Interviewer: The target is a transcriptional repressor from a Thorarchaeota archaeon, possibly just one domain: MMDLEEVTKRIRWSRHRATPQRLAVYEALCNAGSHPTVTEIYECARRRDPTISLATVYKTLQLFLDIGIVREMGYRNGSTRYDPEMAVHLNLVCIKCGCVDDYEVDLADTLSDVSARTGFLIREHRFEIHGVCSKCKLHTQTYPSRSCSNAVGRGSVVD

The starting design is a 63-residue minibinder: PSLRLIAAYLDKAEFKKVGASDWLEFFEEFTDEELKAVQKHFDYPYVDKLVKEVFRKRKRRRQ

Predicted structure:
Amino acid sequence: MMDLEEVTKRIRWSRHRATPQRLAVYEALCNAGSHPTVTEIYECARRRDPTISLATVYKTLQLFLDIGIVREMGYRNGSTRYDPEMAVHLNLVCIKCGCVDDYEVDLADTLSDVSARTGFLIREHRFEIHGVCSKCKLHTQTYPSRSCSNAVGRGSVVD
Amino acid sequence: PSLRLIAAYLDKAEFKKVGASDWLEFFEEFTDEELKAVQKHFDYPYVDKLVKEVFRKRKRRRQ
């Protein structure tokens, strides 16, 4: 996550004003908990500045997405969430309970190689792993005897 | 320009975490075409009611 001085520079570089309310939205994004929704960001921001409108929050998030200081996360059965952490990490999505965890990984060299080989300008990336979390796995470990062809060890993580 | 965030999905429970008056104020900034897109995108009776309320208020002001 960036400090507010760096955020100000990024907004101004994109030819926009770094208004106090836009900076308050970024602070709310960082303080609203892990991966907040737009409504959670709005409620957090208005506690600091009751004059902030939903329109300001939506327009500011659109600006942040456009200039690349926030990324959005899509979940099939849930609301869109936002992440101010631009470092590469994996989202671990449990298909049983829907919980989302982060796993930090260093893919900088891989992404750089993709750009170099293809000429593709990478504007955003999403890395999601869908599986069963440890809590839910404990509830599903009742099938040891049926697994005559099941992959074991590393095969159960990646092909 | 504001339609990108309309594509952001909010489920029914999340949508209702913010009061109706806040949503009505927000939707007042939308064009009629954008409001129709909101109705299609969310496809909830609650959102449809909010958008119809905005249209109703606009019709009165145009008279």

How does it sit?

Designer: Its first helix hydrogen-bonds to the target's Ser79 and Thr80, the following loop lies against target Thr37 and Thr39, and its second helix covers target Tyr42, Leu54, Ala55 and Tyr58. Every structure and binding outcome here is computed, not measured.

Interviewer: The first trial puts glycine in place of the binder's Lys12. Where does it land?

Designer: Far below the start in predicted binding. Lys12 has no lasting target contact, yet the variant finds no reliable pose. Glycine may loosen the first helix.

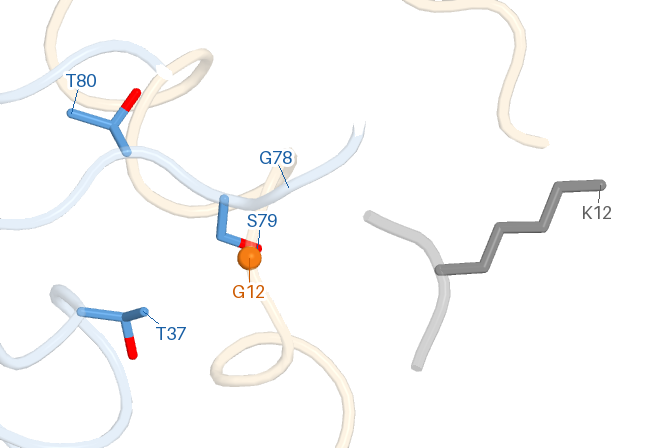
Glycine in place of Lys12, overlaid on the earlier pose near target Ser79 and Thr80, with the old side chain gray, the new orange and target residues blue. Only one of the repeated predictions is pictured each time, with dashes for its possible hydrogen bonds; some don't hold up in repeat predictions, and the text doesn't count them.

Interviewer: Do lysine in place of Arg4, isoleucine in place of Leu5 and lysine in place of Glu14 gain affinity?

Designer: No, predicted affinity falls sharply, with no dependable pose. Only Glu14 has steady contacts to lose, including hydrogen bonds to target Thr37 and Thr39, but its effect isn't isolated.

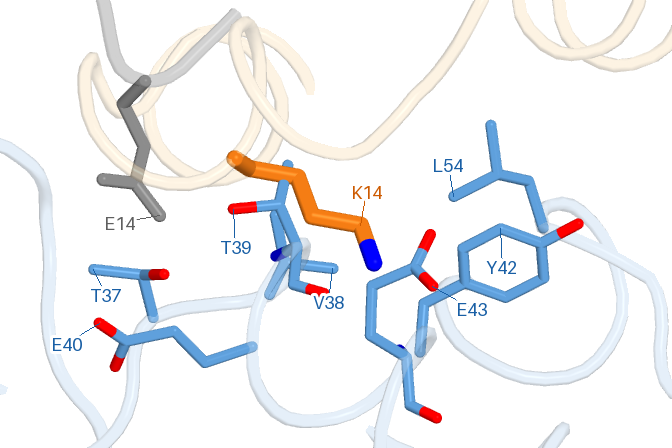
Lysine in place of Glu14, overlaid on the earlier pose near target Thr37, Thr39 and Glu40.

Interviewer: Up, down or flat: histidine in place of Ser2 and Asp11, with asparagine in place of Arg4 and Val18?

Designer: Far down, as modelled, and the placement is uncertain. Asp11's backbone hydrogen bond with target Ser79 and Val18's packing against target Thr39 and Tyr42 are both at stake.

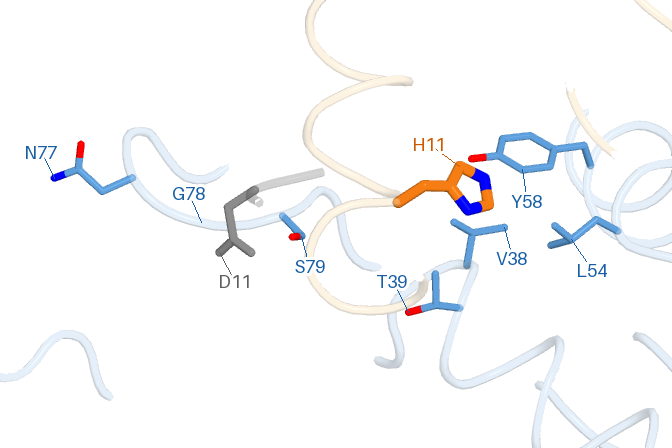
Histidine in place of Asp11, overlaid on the earlier pose near target Gly78 and Ser79.

Interviewer: Where does alanine in place of Asp11 land alone?

Designer: Far below the start, by prediction, with no settled pose. The hydrogen bond with target Ser79 may depend on aspartate in this arrangement.

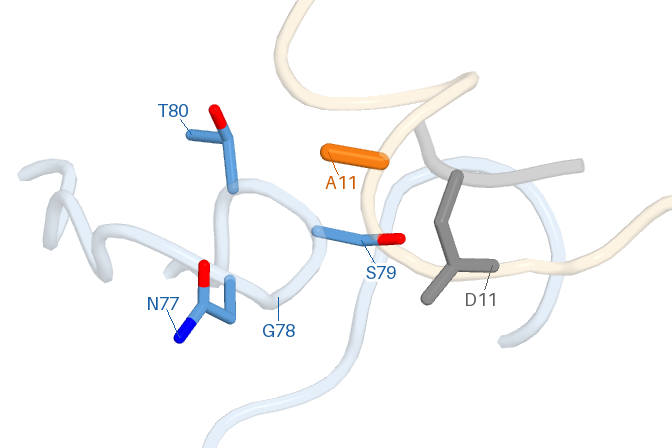
Alanine in place of Asp11, overlaid on the earlier pose near target Ser79 and Thr80.

Interviewer: Is glutamate in place of Tyr9 a gain-of-affinity substitution?

Designer: Yes, predicted affinity improves, making this the current lead. Both residues make the same backbone hydrogen bonds with target Thr80, so those contacts don't explain the gain.

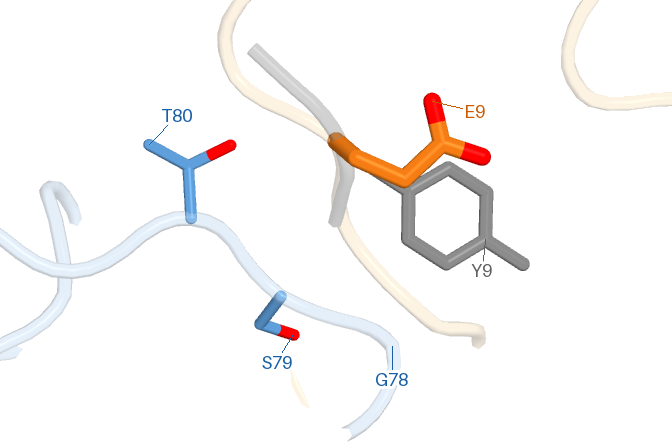
Glutamate in place of Tyr9, near target Ser79 and Thr80.

Interviewer: Which way does binding go with proline in place of Arg4 and Asp11, glutamate in place of Asp22 and leucine in place of Phe26?

Designer: Steeply down, the prediction says. Leu26 keeps Phe26's partners, but Pro4 loses the packing on target Gln62 and Pro11 the bond with target Ser79. Glu22 gives up a hydrogen bond to target Tyr42 and a salt bridge to target Arg46. The prolines may also distort the helix.

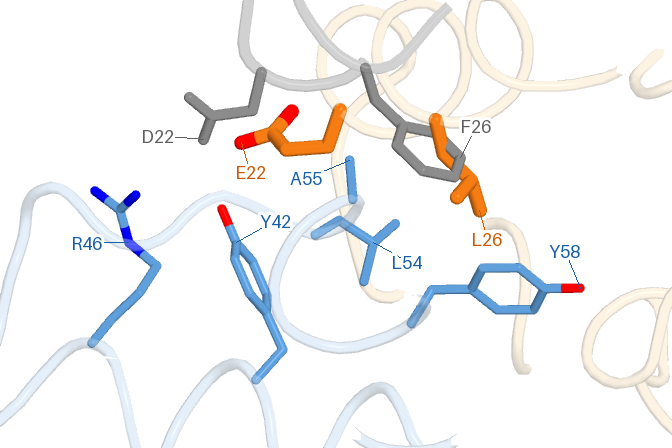
Leucine in place of Phe26 and glutamate in place of Asp22, near target Tyr42, Arg46 and Tyr58.

Interviewer: How do arginine in place of Leu5, phenylalanine in place of Glu9 and glutamine in place of Glu53 compare?

Designer: They rank far below the current lead in predicted binding, with no trustworthy pose. In the lead, Leu5 rests on target Tyr58, Glu9 bonds to target Thr80, and Glu53 has no stable contact.

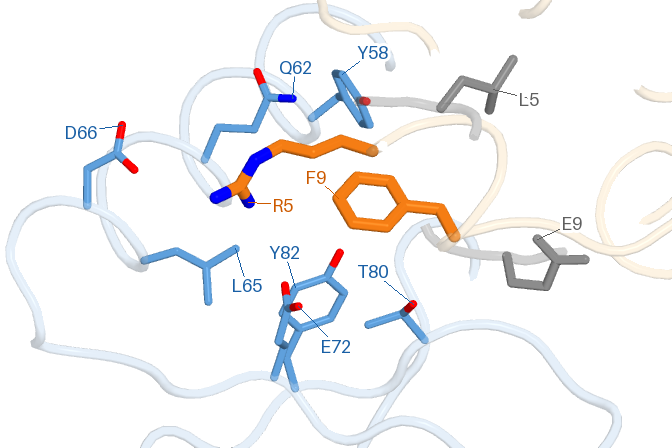
Phenylalanine in place of Glu9 and arginine in place of Leu5, near target Tyr58, Thr80 and Tyr82.

Interviewer: Does arginine in place of Leu5 gain affinity by itself?

Designer: No, computed affinity drops heavily, again without a reliable pose. In this arrangement, a charged side chain may be a poor replacement for leucine against target Tyr58.

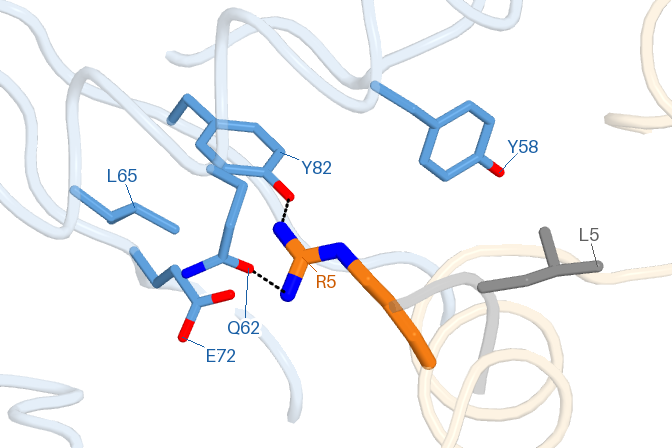
Arginine in place of Leu5, near target Tyr58, Gln62 and Leu65.

Interviewer: Up, down or flat: arginine in place of Ala8, phenylalanine in place of Glu9 and methionine in place of Glu29?

Designer: Far down in the prediction, with no clear placement. Ala8 only grazes target Tyr58, Thr80 and Tyr82, so arginine might crowd them, and methionine cannot keep Glu29's salt bridge to target Lys59. Neither effect is isolated.

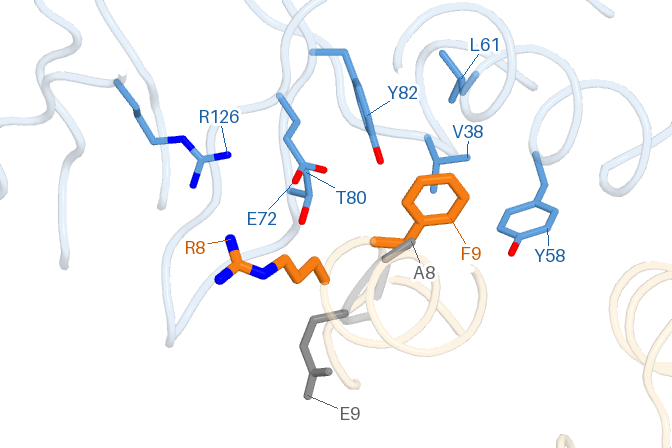
Phenylalanine in place of Glu9 and arginine in place of Ala8, near target Tyr58, Thr80 and Tyr82.

Interviewer: Where do glutamine in place of Leu5, isoleucine in place of Leu10, glutamate in place of Asp11 and serine in place of Glu14 land?

Designer: Far below the current lead, as computed, with the pose unresolved. All four original residues touch the target, including Leu10 on target Val38, so the cause could be any of them.

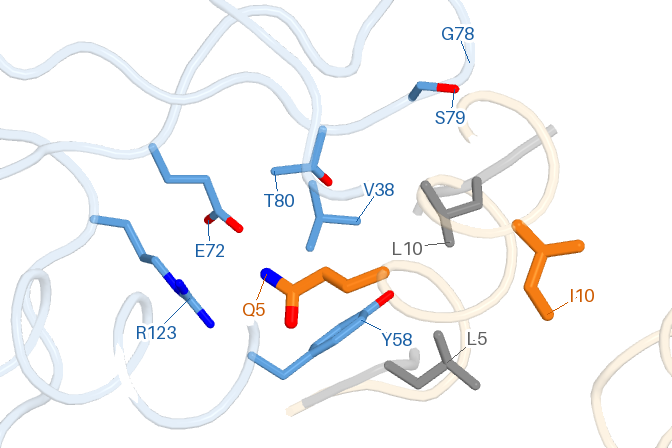
Glutamine in place of Leu5 and isoleucine in place of Leu10, overlaid on the earlier pose near target Val38 and Tyr58.

Interviewer: Is leucine in place of Glu14 a gain?

Designer: No, predicted affinity is much lower, and no convincing pose emerges. Leucine removes a like charge near target Glu40, but its side chain cannot hydrogen-bond to target Thr37 and Thr39, which probably matters more.

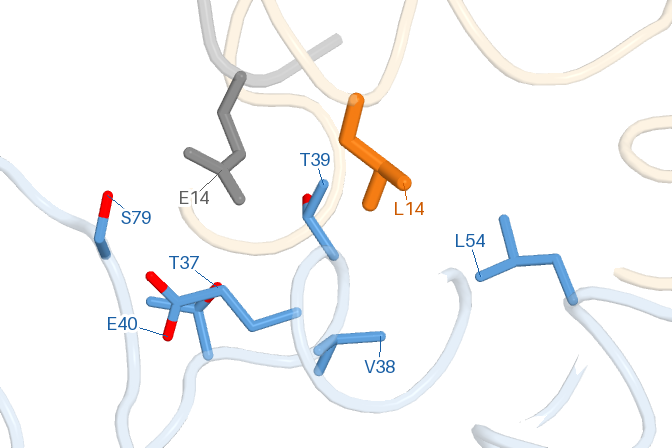
Leucine in place of Glu14, near target Thr37, Thr39 and Glu40.

Interviewer: Which direction for serine in place of Arg4, glutamine in place of Leu10, tyrosine in place of Asp22 and asparagine in place of Phe26?

Designer: Sharply down, as modelled, with no firm placement. Two hydrophobic contacts turn polar, including Phe26's on target Leu54, Ala55 and Tyr58, and position 22 loses the charge that pairs with target Arg46. Any of these could contribute.

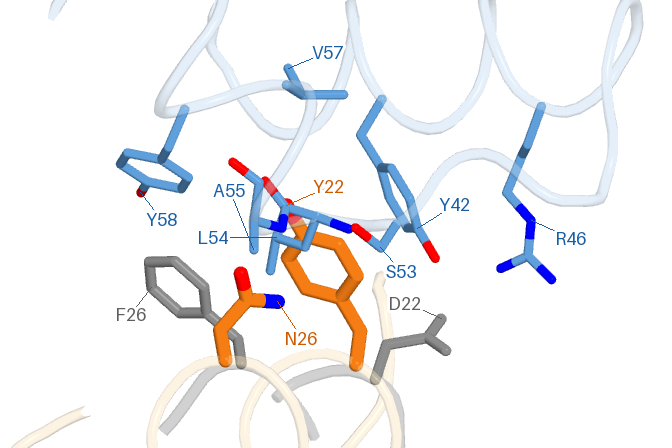
Tyrosine in place of Asp22 and asparagine in place of Phe26, overlaid on the earlier pose near target Tyr42, Leu54 and Tyr58.

Interviewer: Where do methionine in place of Glu29, glutamate in place of Lys52 and arginine in place of the binder's Lys59 land?

Designer: Far below the current lead in predicted binding, with an uncertain pose. Only Glu29 has a steady contact, its salt bridge to the target's Lys59, though the fourth-helix substitutions could act indirectly.

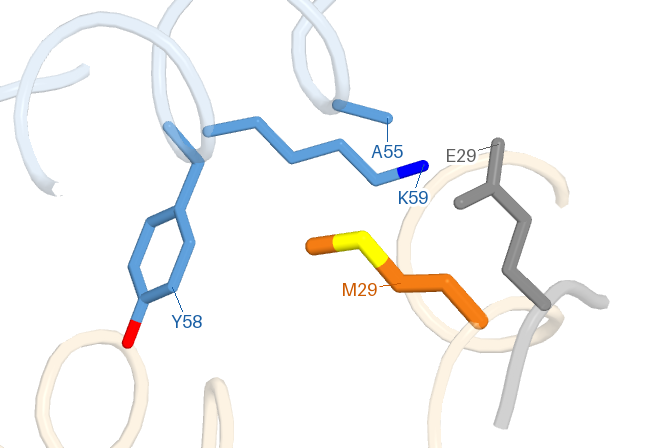
Methionine in place of Glu29, near target Ala55, Tyr58 and Lys59.

Interviewer: Do phenylalanine in place of Glu9, proline in place of Gly19 and asparagine in place of Arg58 gain affinity?

Designer: Yes, predicted affinity improves, and all three enter the current lead. The binder shifts, and position 9 trades its bonds to target Thr80 for a hydrophobic patch of target Val38, Leu54, Val57, Tyr58 and Leu61, which suits an aromatic ring. Arg4 gains a salt bridge to target Glu72, while Leu10 and Asp11 lose their contacts. Pro19 and Asn58 make no steady contact, but Phe9 fares poorly with other companions, so it can't take sole credit.

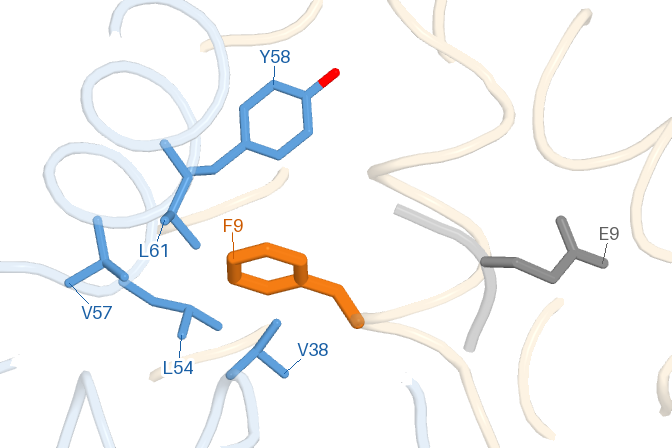
Phenylalanine in place of Glu9, with the old binder overlaid on the new pose, near target Val38, Leu54, Val57, Tyr58 and Leu61.

Interviewer: Up, down or flat: arginine in place of Ala8, glycine in place of Lys12 and valine in place of Ala13?

Designer: Down, by prediction. In a shifted pose, Gly12 gains backbone hydrogen bonds with target Val38 and Thr39, and Val13 packs against that valine. However, Arg8 pairs with target Glu72 while Arg4 loses that bridge, and it sits near the like charge of target Arg123, which may cost more than is gained.

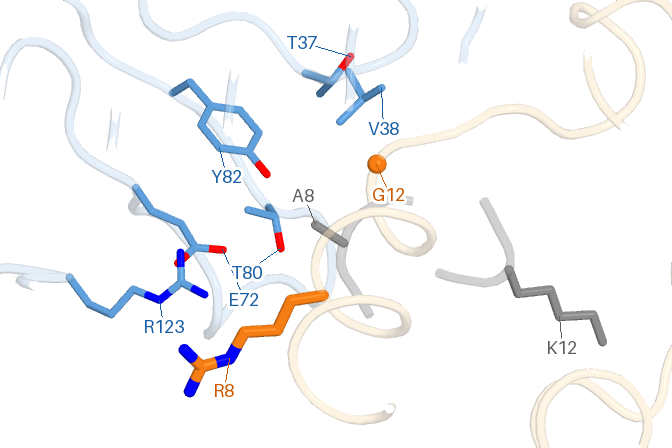
Arginine in place of Ala8 and glycine in place of Lys12, near target Val38, Glu72 and Arg123.

Interviewer: Where does serine in place of Arg4 land?

Designer: On par with the current lead in predicted binding, so Arg4 stays. A hydrogen bond to target Glu72 replaces the salt bridge and packing, suggesting that either polar partner serves.

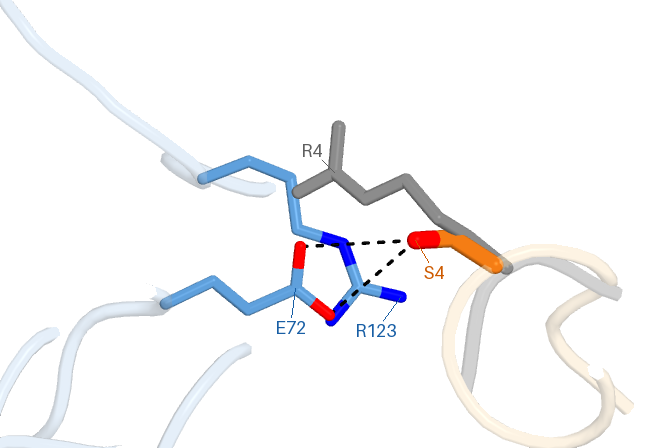
Serine in place of Arg4, near target Glu72 and Arg123.

Interviewer: Do arginine in place of Leu5, glycine in place of Lys12, valine in place of Ala13 and methionine in place of Glu29 gain affinity?

Designer: Yes, predicted affinity improves, and all four are kept. The pose shifts, and position 5 leaves its packing around target Tyr58, Leu61 and Leu65 for a salt bridge to target Asp66. Gly12 and Val13 again meet target Val38, with Gly12 also bonding to Thr39. Met29 swaps a salt bridge for packing along target Ala55, Tyr58 and Lys59. Arg5 and Gly12 each fare badly alone in earlier designs, so their value probably depends on the pose and their companions.

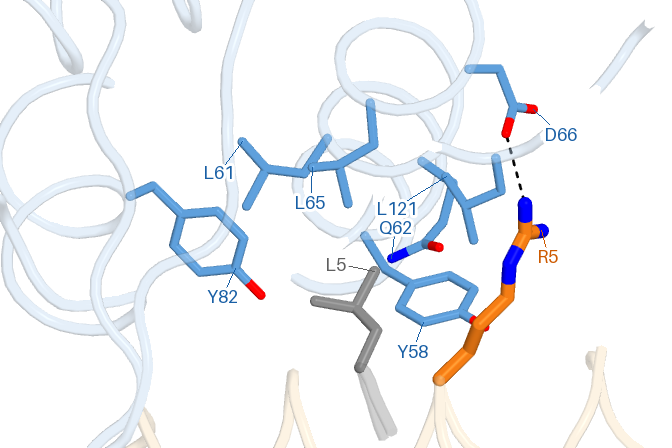
Arginine in place of Leu5, near target Tyr58, Leu65 and Asp66.

Interviewer: Which design is best overall?

Designer: That one, which has a confidently modelled interface and far better predicted binding than the start: PSLRRIAAFLDGVEFKKVPASDWLEFFEMFTDEELKAVQKHFDYPYVDKLVKEVFRKNKRRRQ

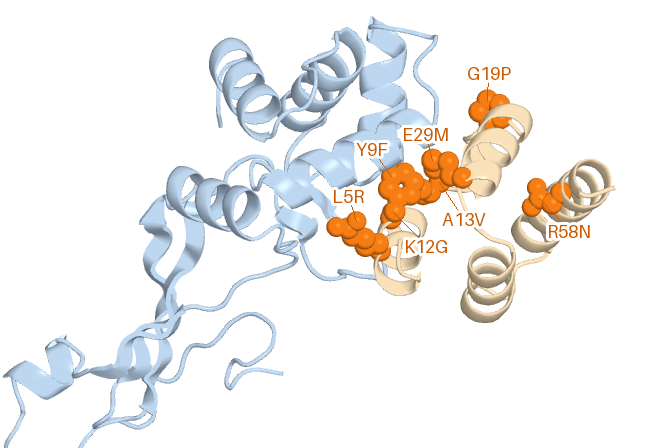
The final complex, with the target pale blue, the binder pale orange and side chains that differ from the start as orange spheres.

Interviewer: What does this target want from a binder?

Designer: The predictions favor hydrophobic cover for target Val38, Leu54 and Tyr58, centered on the binder's Phe9 and extended by Val13, Val18, Trp23, Phe26 and Met29. Glycine at 12 bonds to the backbone around target Val38 and Thr39. At the edges, they favor arginine at 5 facing target Asp66, arginine or serine at 4 facing target Glu72, and aspartate at 22 bonding to target Tyr42.

They argue against leucine at 14 and, less cleanly because other substitutions come along, against arginine at 8, prolines within the first helix and a polar residue at 26. These preferences belong to particular poses, so a substitution needs judging afresh whenever the binder shifts.